Student: The target is large ribosomal subunit protein uL13 from Francisella tularensis subsp. holarctica.

Target sequence: MKTFTAKPSNIKREWLLIDATDKTLGRLATEVAMILRGKNKPEYTPHMDTGDYVVIVNAEKVAVTGNKRKAKTYYHHTGYIGGIKSVSFEKLIATHPERAIEKAVRGMLPRTPLGRTMFKKLKVYAGEAHPHTAQQPKAHNI

Starting minibinder sequence: GSPYPPNYNIIFMPVGPTLRVIITNEKNLRMLEILVEALRESKRGYDAELIDGKVYVYDVENEEEFIRDLLDAADKTEDIMEEEAEQ

Structure prediction before any mutation:
Amino acid sequence: MKTFTAKPSNIKREWLLIDATDKTLGRLATEVAMILRGKNKPEYTPHMDTGDYVVIVNAEKVAVTGNKRKAKTYYHHTGYIGGIKSVSFEKLIATHPERAIEKAVRGMLPRTPLGRTMFKKLKVYAGEAHPHTAQQPKAHNI
Amino acid sequence: GSPYPPNYNIIFMPVGPTLRVIITNEKNLRMLEILVEALRESKRGYDAELIDGKVYVYDVENEEEFIRDLLDAADKTEDIMEEEAEQ
């Protein structure tokens, strides 16, 4: 019987599916960051990435305050009106809810190569559809 | 949030059937250098260059696709800036 020692080759990772519908951004980001770091798992160690993959769907339905539903028409259009337009990067992030979630989660991860590896396990999608069906992500309620 | 992210302004300028995009930053030339390379290395492989402290991206066919690629390139730029600051 082999001794169970946490090594890169021994880490078992799950795929989790989280529906962002009506979740507040801050609570969603906190829970997701914990999962990505693996802090919810018994084999957690601060020097290794033991976390799971997280697929977030319905990012366009994330609640800002008071459990309000965001209409997607308010954030995805910066069309031209007869000419040149200018937009700030902050506005681009705010009008793309999947990016807003990503930035919130990233801010809660270590700013190290390990933290960037953890962040790469996050997959965020605006609607219900995602390309990870083969991984059979398991629904995770938060 | 933190004001740590880059402080870009983005200008979309129609040029015939496509867009020319101009990206500026308040005097952070190194950040713009990294951003140019990130855009060139993106999945779509943009024709981008840095001229006089501005990033020019040519022949952009789809604004929304470019915005998503720019957001990805900006994330990569932030990673590289953090790595360089750690040296």
């Amino acid at each position: 019987m082999k001794t169970f020692t946490a090594k890169p080759s021994n880490i078992k990772r799950e795929w989790l599916l989280i529906d962002a519908t009506d979740k507040t951004l801050g609570r969603l980001a906190t829970e997701v960051a914990m999962i990505l770091r693996g802090k919810n798992k018994p084999e957690y160690t601060p020097h290794m990435d033991t976390g799971d993959y997280v697929v977030i769907v319905n990012a366009e339905k994330v609640a800002v305050t008071g459990n309000k539903r965001k209409a997607k028409t308010y954030y995805h259009h910066t069309g031209y009106i007869g000419g040149i337009k200018s937009v700030s990067f902050e506005k681009l992030i705010a009008t793309h809810p999947e990016r807003a979630i990503e930035k919130a989660v990233r801010g809660m991860l270590p700013r190290t190569p390990l933290g960037r590896t953890m962040f790469k396990k996050l997959k965020v999608y605006a609607g219900e559809a995602h390309p990870h069906t083969a991984q059979q992500p398991k629904a995770h309620n938060i | 949030g933190s004001p740590y992210p880059p402080n870009y302004n983005i200008i979309f300028m129609p040029v015939g059937p496509t867009l020319r995009v101009i990206i500026t930053n308040e005097k952070n030339l190194r950040m713009l250098e990294i951003l140019v390379e990130a855009l060139r290395e993106s999945k779509r492989g943009y024709d981008a260059e840095l001229i006089d402290g501005k990033v020019y991206v040519y022949d952009v066919e789809n604004e929304e696709e470019f915005i998503r690629d720019l957001l990805d390139a900006a994330d990569k730029t932030e990673d590289i800036m953090e790595e360089e600051a750690e040296q």

Tutor: Nothing here comes from an assay: the structures and the effects on binding are all computed predictions.

Student: What does the binder mutation p.Leu71Phe do in round 1?

Tutor: Predicted affinity decreases sharply. Leu71, in the binder's second helix, rests against target Phe89, His96 and Arg99. With phenylalanine, no reliable binding arrangement emerges, so contacts cannot explain the loss. The starting design remains the running best.

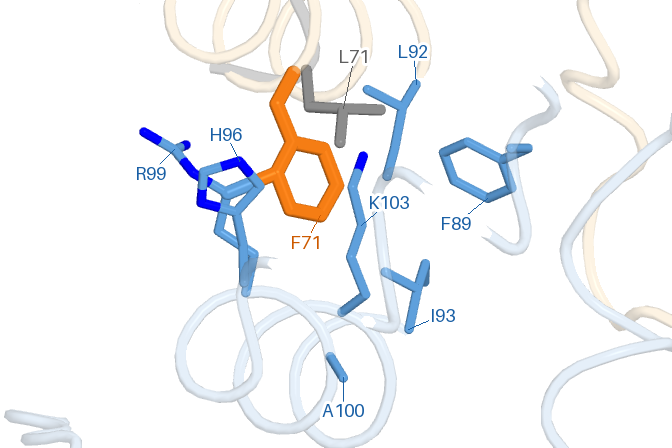
Binder p.Leu71Phe, with the old side chain gray, the new one orange, and target Phe89, Leu92, Ile93, His96 and Arg99 blue. The close-ups each come from a single predicted structure, whose polar contacts are dashed; the text counts only contacts that most of the models share.

Student: What about p.Pro17Gly, p.Asn62Asp and p.Leu71Phe in round 2?

Tutor: Together they are predicted to be harmless, but are not kept. Neither loop position, 17 or 62, steadily touches the target. The binder shifts, and its Phe71 adds target Leu92 and Ile93, while binder Ile10, Pro14 and Glu64 each lose a contact. Gains and losses may cancel.

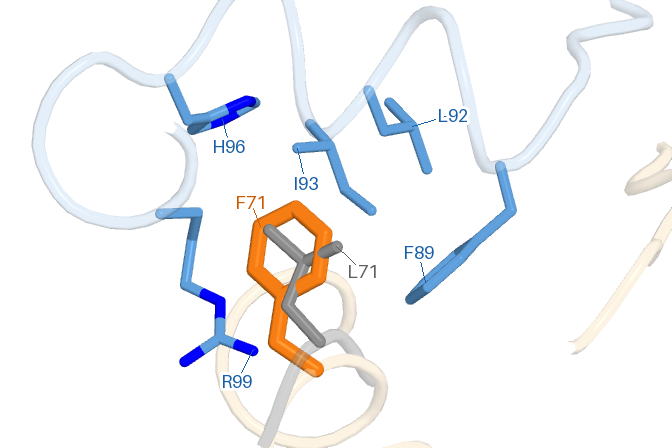
Binder p.Leu71Phe among target Phe89, Leu92, Ile93, His96 and Arg99.

Student: How does round 3 go, with p.Asn9Trp, p.Phe12Val, p.Arg68His and p.Asp75Asn?

Tutor: The set is expected to hurt badly. Originally, binder Phe12 pairs its backbone with target Lys85, Arg68 forms a salt bridge to target Glu98, and Asp75 bridges target Arg99 and Lys103. The mutant cannot be placed reliably, and no single mutation can be blamed.

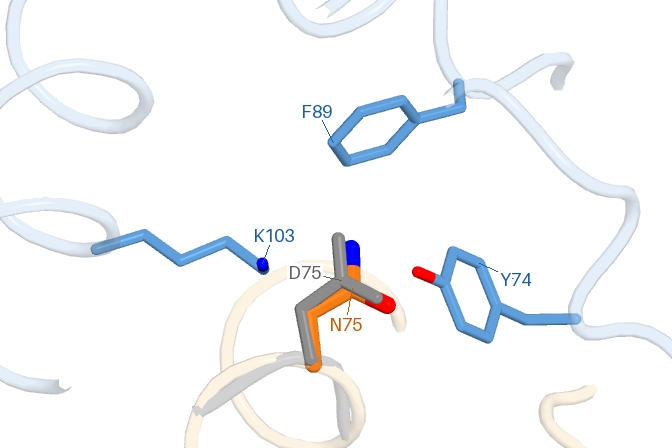
Binder p.Asp75Asn near target Tyr74, Phe89 and Lys103, with the old binder overlaid on the new pose.

Student: And p.Pro14Val, p.Leu71Gln and p.Glu86Gln in round 4?

Tutor: Predicted affinity decreases steeply, and the docking becomes uncertain. Binder Pro14 normally lies against target Tyr80, and Leu71 against target Phe89. Polar glutamine may suit that greasy ring poorly, though its effect is not isolated.

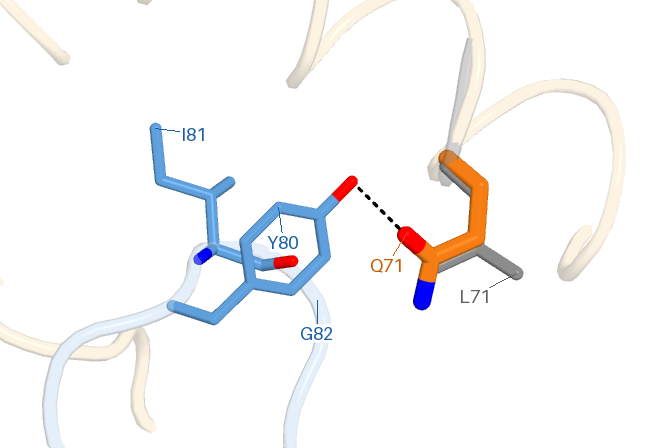
Binder p.Leu71Gln near target Tyr80, Ile81 and Gly82, with the old binder overlaid on the new pose.

Student: Round 5 is p.Arg68Asn. What happens?

Tutor: Predicted affinity increases, making this the running best. In the binder's second helix, Arg68 leans on target His96 and bridges Glu98; asparagine instead makes a backbone-involving hydrogen bond with target Arg99. Removing a positive charge near that arginine may outweigh the lost bridge.

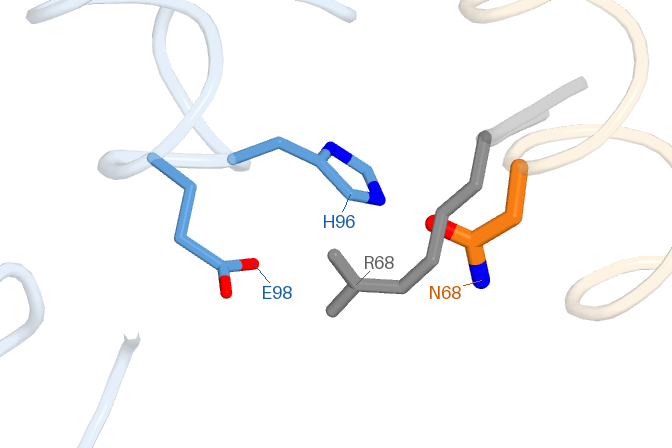
Binder p.Arg68Asn beside target His96 and Glu98.

Student: What comes of p.Asn9Asp, p.Met13Tyr and p.Leu19Thr in round 6?

Tutor: Predicted affinity is essentially unchanged, and these strand mutations are dropped. Binder Tyr13 retains methionine's contact with target Ile84 and adds packing and a hydrogen bond to target Tyr80. However, Asp9 loses the hydrogen bond to target Ser86, and Thr19 loses a faint touch on target Tyr80.

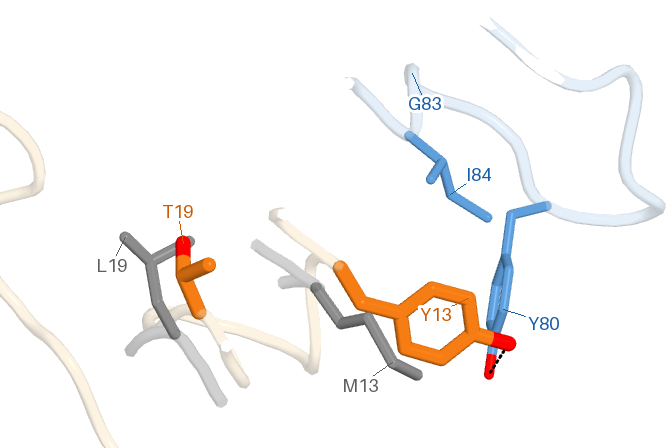
Binder p.Met13Tyr and p.Leu19Thr with target Tyr80, Gly83 and Ile84.

Student: Round 7 puts p.Leu71Phe alongside Asn68. How does it fare?

Tutor: Here it is predicted to be harmless, without displacing the running best. The larger ring keeps leucine's partners and also reaches target Leu92 and Ile93. The contrast with round 1 suggests that its effect depends on the surrounding binder sequence.

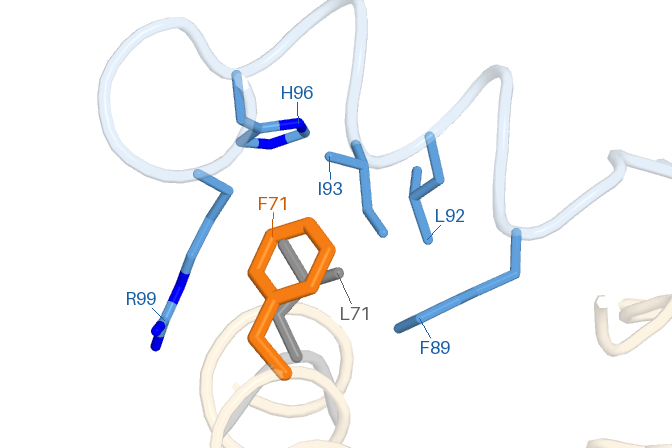
Binder p.Leu71Phe against target Phe89, Leu92, Ile93, His96 and Arg99.

Student: What does p.Phe12Val do alone, in round 8?

Tutor: It is predicted to be very harmful, leaving no trustworthy pose. Phe12, on the binder's first strand, both pairs backbones with target Lys85 and lies against it. Valine has the same backbone groups, so the side chain probably matters in holding this strand in place.

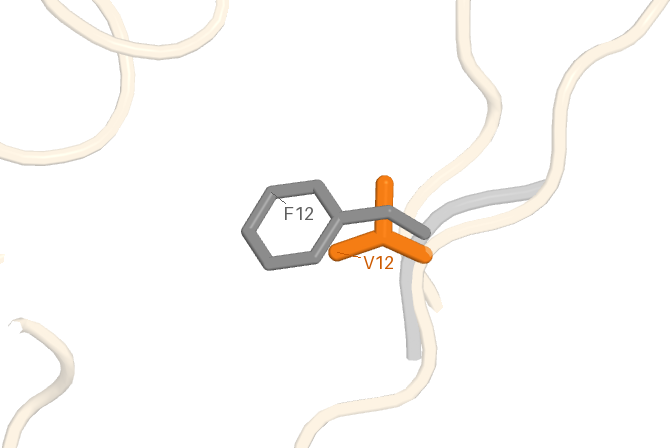
Binder p.Phe12Val, with the old binder overlaid on the new pose and no target residue close enough to draw.

Student: And round 9, with p.Asn9Thr, p.Phe12Glu, p.Leu70Asp and p.Ala74Gln?

Tutor: A large decrease in predicted affinity follows, with no dependable placement. Beforehand, binder Leu70 grazes target Leu92 and Ala74 sits against target Phe89. Polar groups may be costly on that hydrophobic surface, but losing the binder's Phe12 could be enough.

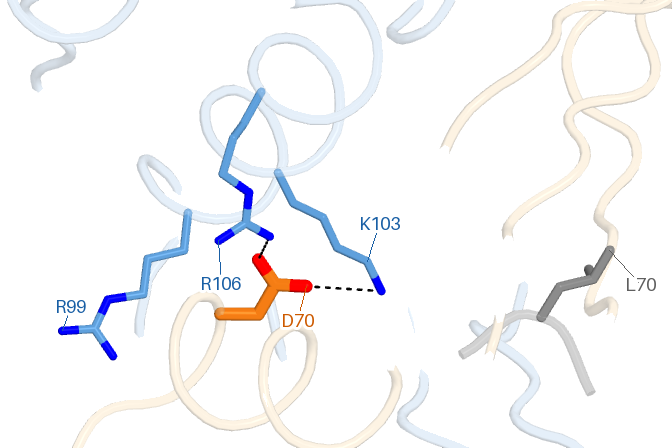
Binder p.Leu70Asp near target Arg99, Lys103 and Arg106, with the old binder overlaid on the new pose.

Student: Round 10 combines p.Tyr4Ser, p.Asn9Asp, p.Ile11Glu and p.Asn68Tyr. What results?

Tutor: Predicted affinity holds about level, so the running best stays. Binder Tyr68 lies against target His96 and Arg99 and hydrogen-bonds to Glu98, while binder Glu11 meets target Ile84. Possibly offsetting this, positions 4 and 9 let go of target Lys103 and Ser86.

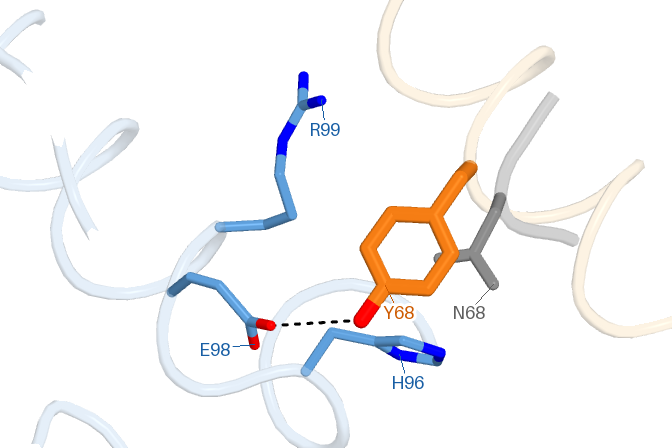
Binder p.Asn68Tyr with target His96, Glu98 and Arg99.

Student: What about p.Asp79Gln in round 11?

Tutor: That is expected to hurt. Asp79, in the binder's second helix, forms a salt bridge with target Arg106, whereas neutral glutamine merely rests against target Arg116. This arginine-rich patch seems to prefer a negative partner.

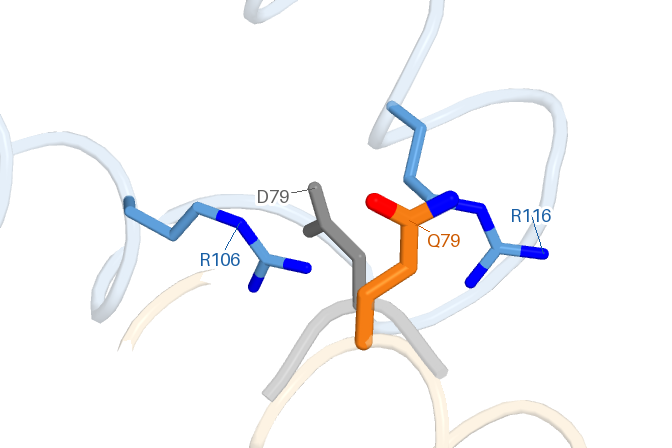
Binder p.Asp79Gln with target Arg106 and Arg116.

Student: And p.Asn9Ala in round 12?

Tutor: It is predicted to be harmless, though not adopted. Alanine gives up the hydrogen bond to target Ser86 and only brushes target Val87 and Ser88, suggesting that the bond contributes little.

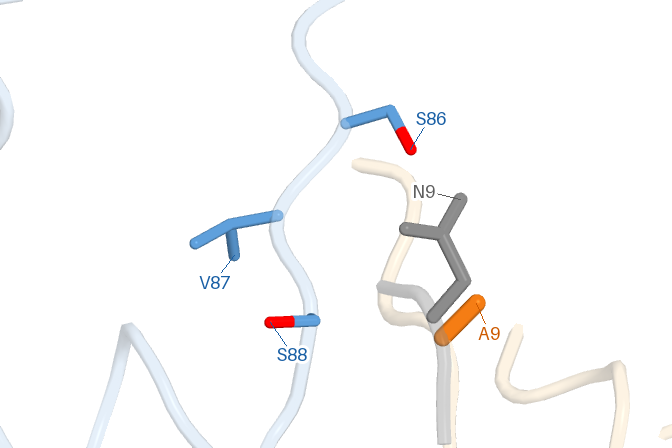
Binder p.Asn9Ala beside target Ser86, Val87 and Ser88.

Student: How do p.Pro5Glu, p.Val36Leu and p.Leu71Phe fare in round 13?

Tutor: They are predicted to be helpful, and all join the running best. In the binder's opening loop, Glu5 forms a salt bridge to target Lys103 where proline has no lasting contact. Phe71 again adds target Leu92 and Ile93, while Leu36, in the binder's first helix, has no steady target partner. Since Phe71 alone is neutral in round 7, the new bridge is a plausible but unproven contributor.

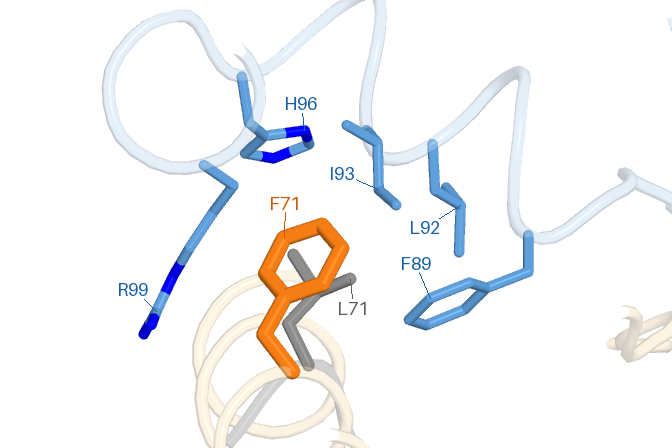
Binder p.Leu71Phe with target Phe89, Leu92, Ile93, His96 and Arg99.

Student: What does p.Ala74Ser do in round 14?

Tutor: Predicted affinity decreases slightly. Both side chains touch target Phe89 from the second helix, but a hydroxyl may suit that ring less well. Binder Glu5 and Asp72 also lose their salt bridges.

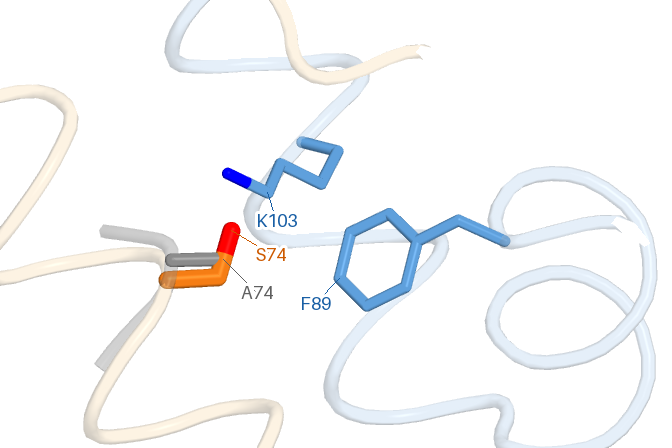
Binder p.Ala74Ser near target Phe89 and Lys103.

Student: And p.Pro17Gly in round 15?

Tutor: It is expected to make little difference, and is left out. Neither residue in this binder loop holds the target, and the losses elsewhere, including Asp72's bridge to target Arg99, carry no evident cost.

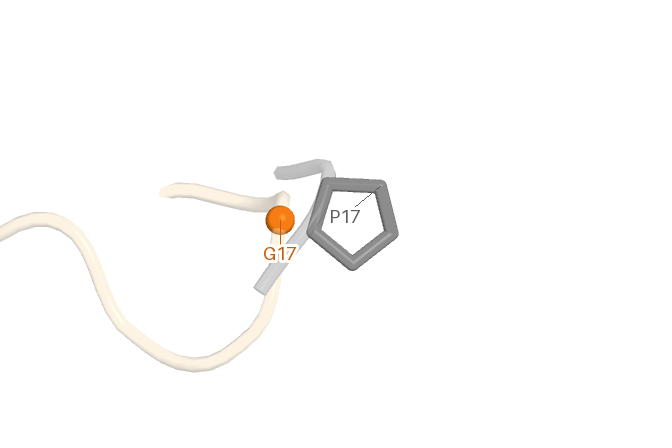
Binder p.Pro17Gly, with no target residue near enough to draw.

Student: Round 16 brings p.Gly45Lys, p.Asp59Gly, p.Asn62Asp and p.Ala74Ser. What happens?

Tutor: The combination is predicted to be neutral, leaving the running best in place. The three loop positions have no stable target contacts, and Ser74 still touches target Phe89. Any cost of serine seems small enough to be masked.

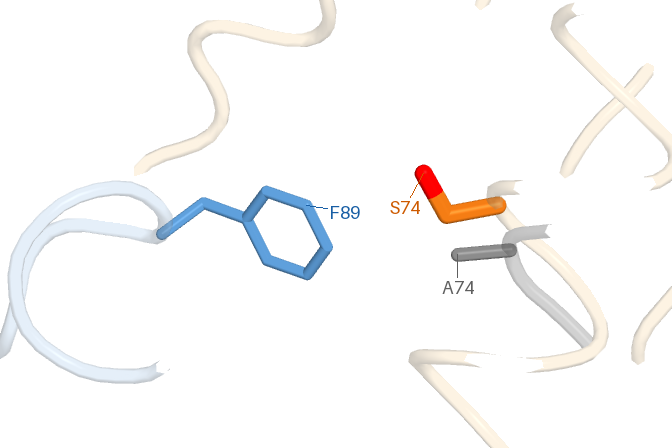
Binder p.Ala74Ser against target Phe89.

Student: What about p.Phe12Trp in round 17?

Tutor: Tryptophan is predicted to be harmful. It preserves both interactions with target Lys85 and adds target Val87 and Leu92, while salt bridges rearrange elsewhere, with binder Glu5 and Asp72 losing theirs. Perhaps the larger ring disturbs the overall fit despite touching more.

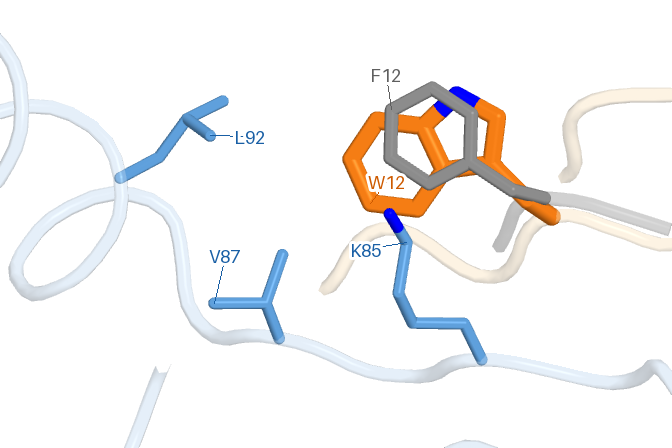
Binder p.Phe12Trp with target Lys85, Val87 and Leu92.

Student: And round 18, with p.Pro14Asp, p.Asp72Asn, p.Ala74Val and p.Thr77Val?

Tutor: These are expected to hurt a little. Unlike proline, binder Asp14 has a backbone NH, and it hydrogen-bonds to target Gly83, though it leaves target Ile84. Asn72 loses the bridge to target Arg99, Val74 stays against target Phe89, and position 77 remains unengaged. Their effects cannot be separated.

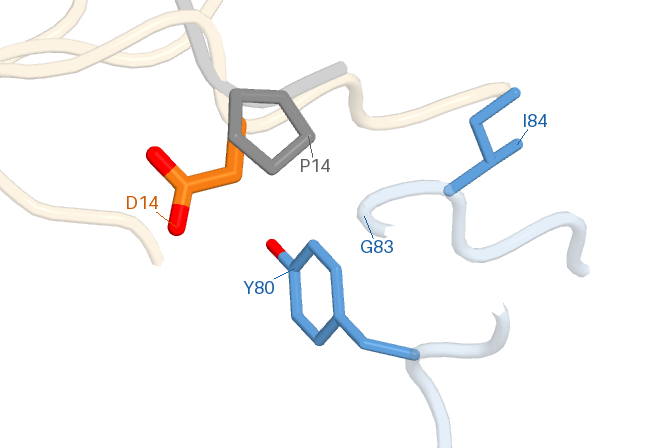
Binder p.Pro14Asp near target Tyr80, Gly83 and Ile84.

Student: What comes of p.Pro17Gly, p.Gly45Lys, p.Asp59Gly and p.Glu61Lys in round 19?

Tutor: Predicted affinity increases slightly, and all four are kept. These binder loop positions lack steady target contacts before and after, so contacts do not explain the gain.

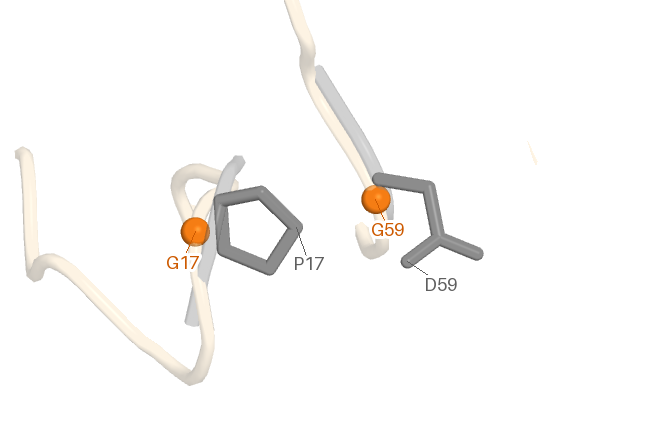
Binder p.Pro17Gly and p.Asp59Gly, with no target residue near enough to draw.

Student: Which design is best overall?

Tutor: The one from round 19, carrying p.Pro5Glu, p.Pro17Gly, p.Val36Leu, p.Gly45Lys, p.Asp59Gly, p.Glu61Lys, p.Arg68Asn and p.Leu71Phe. Its predicted affinity is far above the starting design's, with moderate confidence in the modelled interface.

Final sequence: GSPYEPNYNIIFMPVGGTLRVIITNEKNLRMLEILLEALRESKRKYDAELIDGKVYVYGVKNEEEFINDLFDAADKTEDIMEEEAEQ

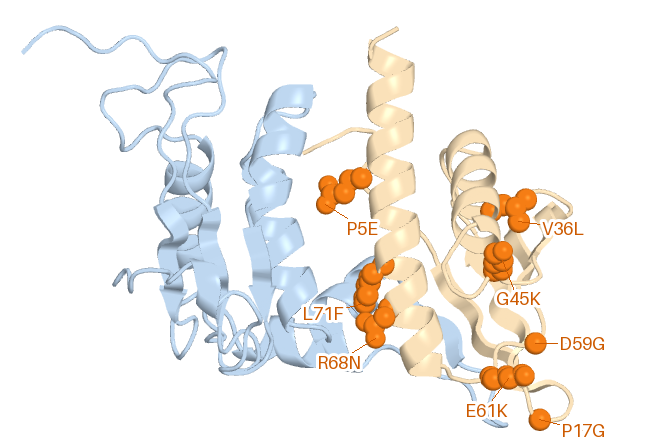
The whole final complex, with the target pale blue, the binder pale orange and side chains that differ from the start as orange spheres.

Student: So what does this target want from a binder?

Tutor: The predictions favor backbone pairing, a hydrophobic center and an acidic helix face. Binder Tyr8, Ile10 and Phe12 pair with target Phe89, Val87 and Lys85. Position 12 favors phenylalanine over both smaller valine and larger tryptophan, whereas position 9 tolerates losing its hydrogen bond.

Binder Pro6, Tyr8, Ile10, Ile67, Leu70, Phe71 and Ala74 cover the patch around target Phe89 and Leu92. Position 71 takes leucine or, depending on context, phenylalanine, and position 74 does well with alanine. Nearby, position 68 favors neutral asparagine over arginine.

Binder Glu5, Asp72, Asp75, Glu78, Asp79, Glu82 and Glu86 meet target Arg99, Lys103, Arg106, Arg111 and Arg116, although only Asp79 is tested alone. The predictions argue against neutralizing that residue, against replacing Phe12 and, more tentatively, against putting polar side chains into the hydrophobic center.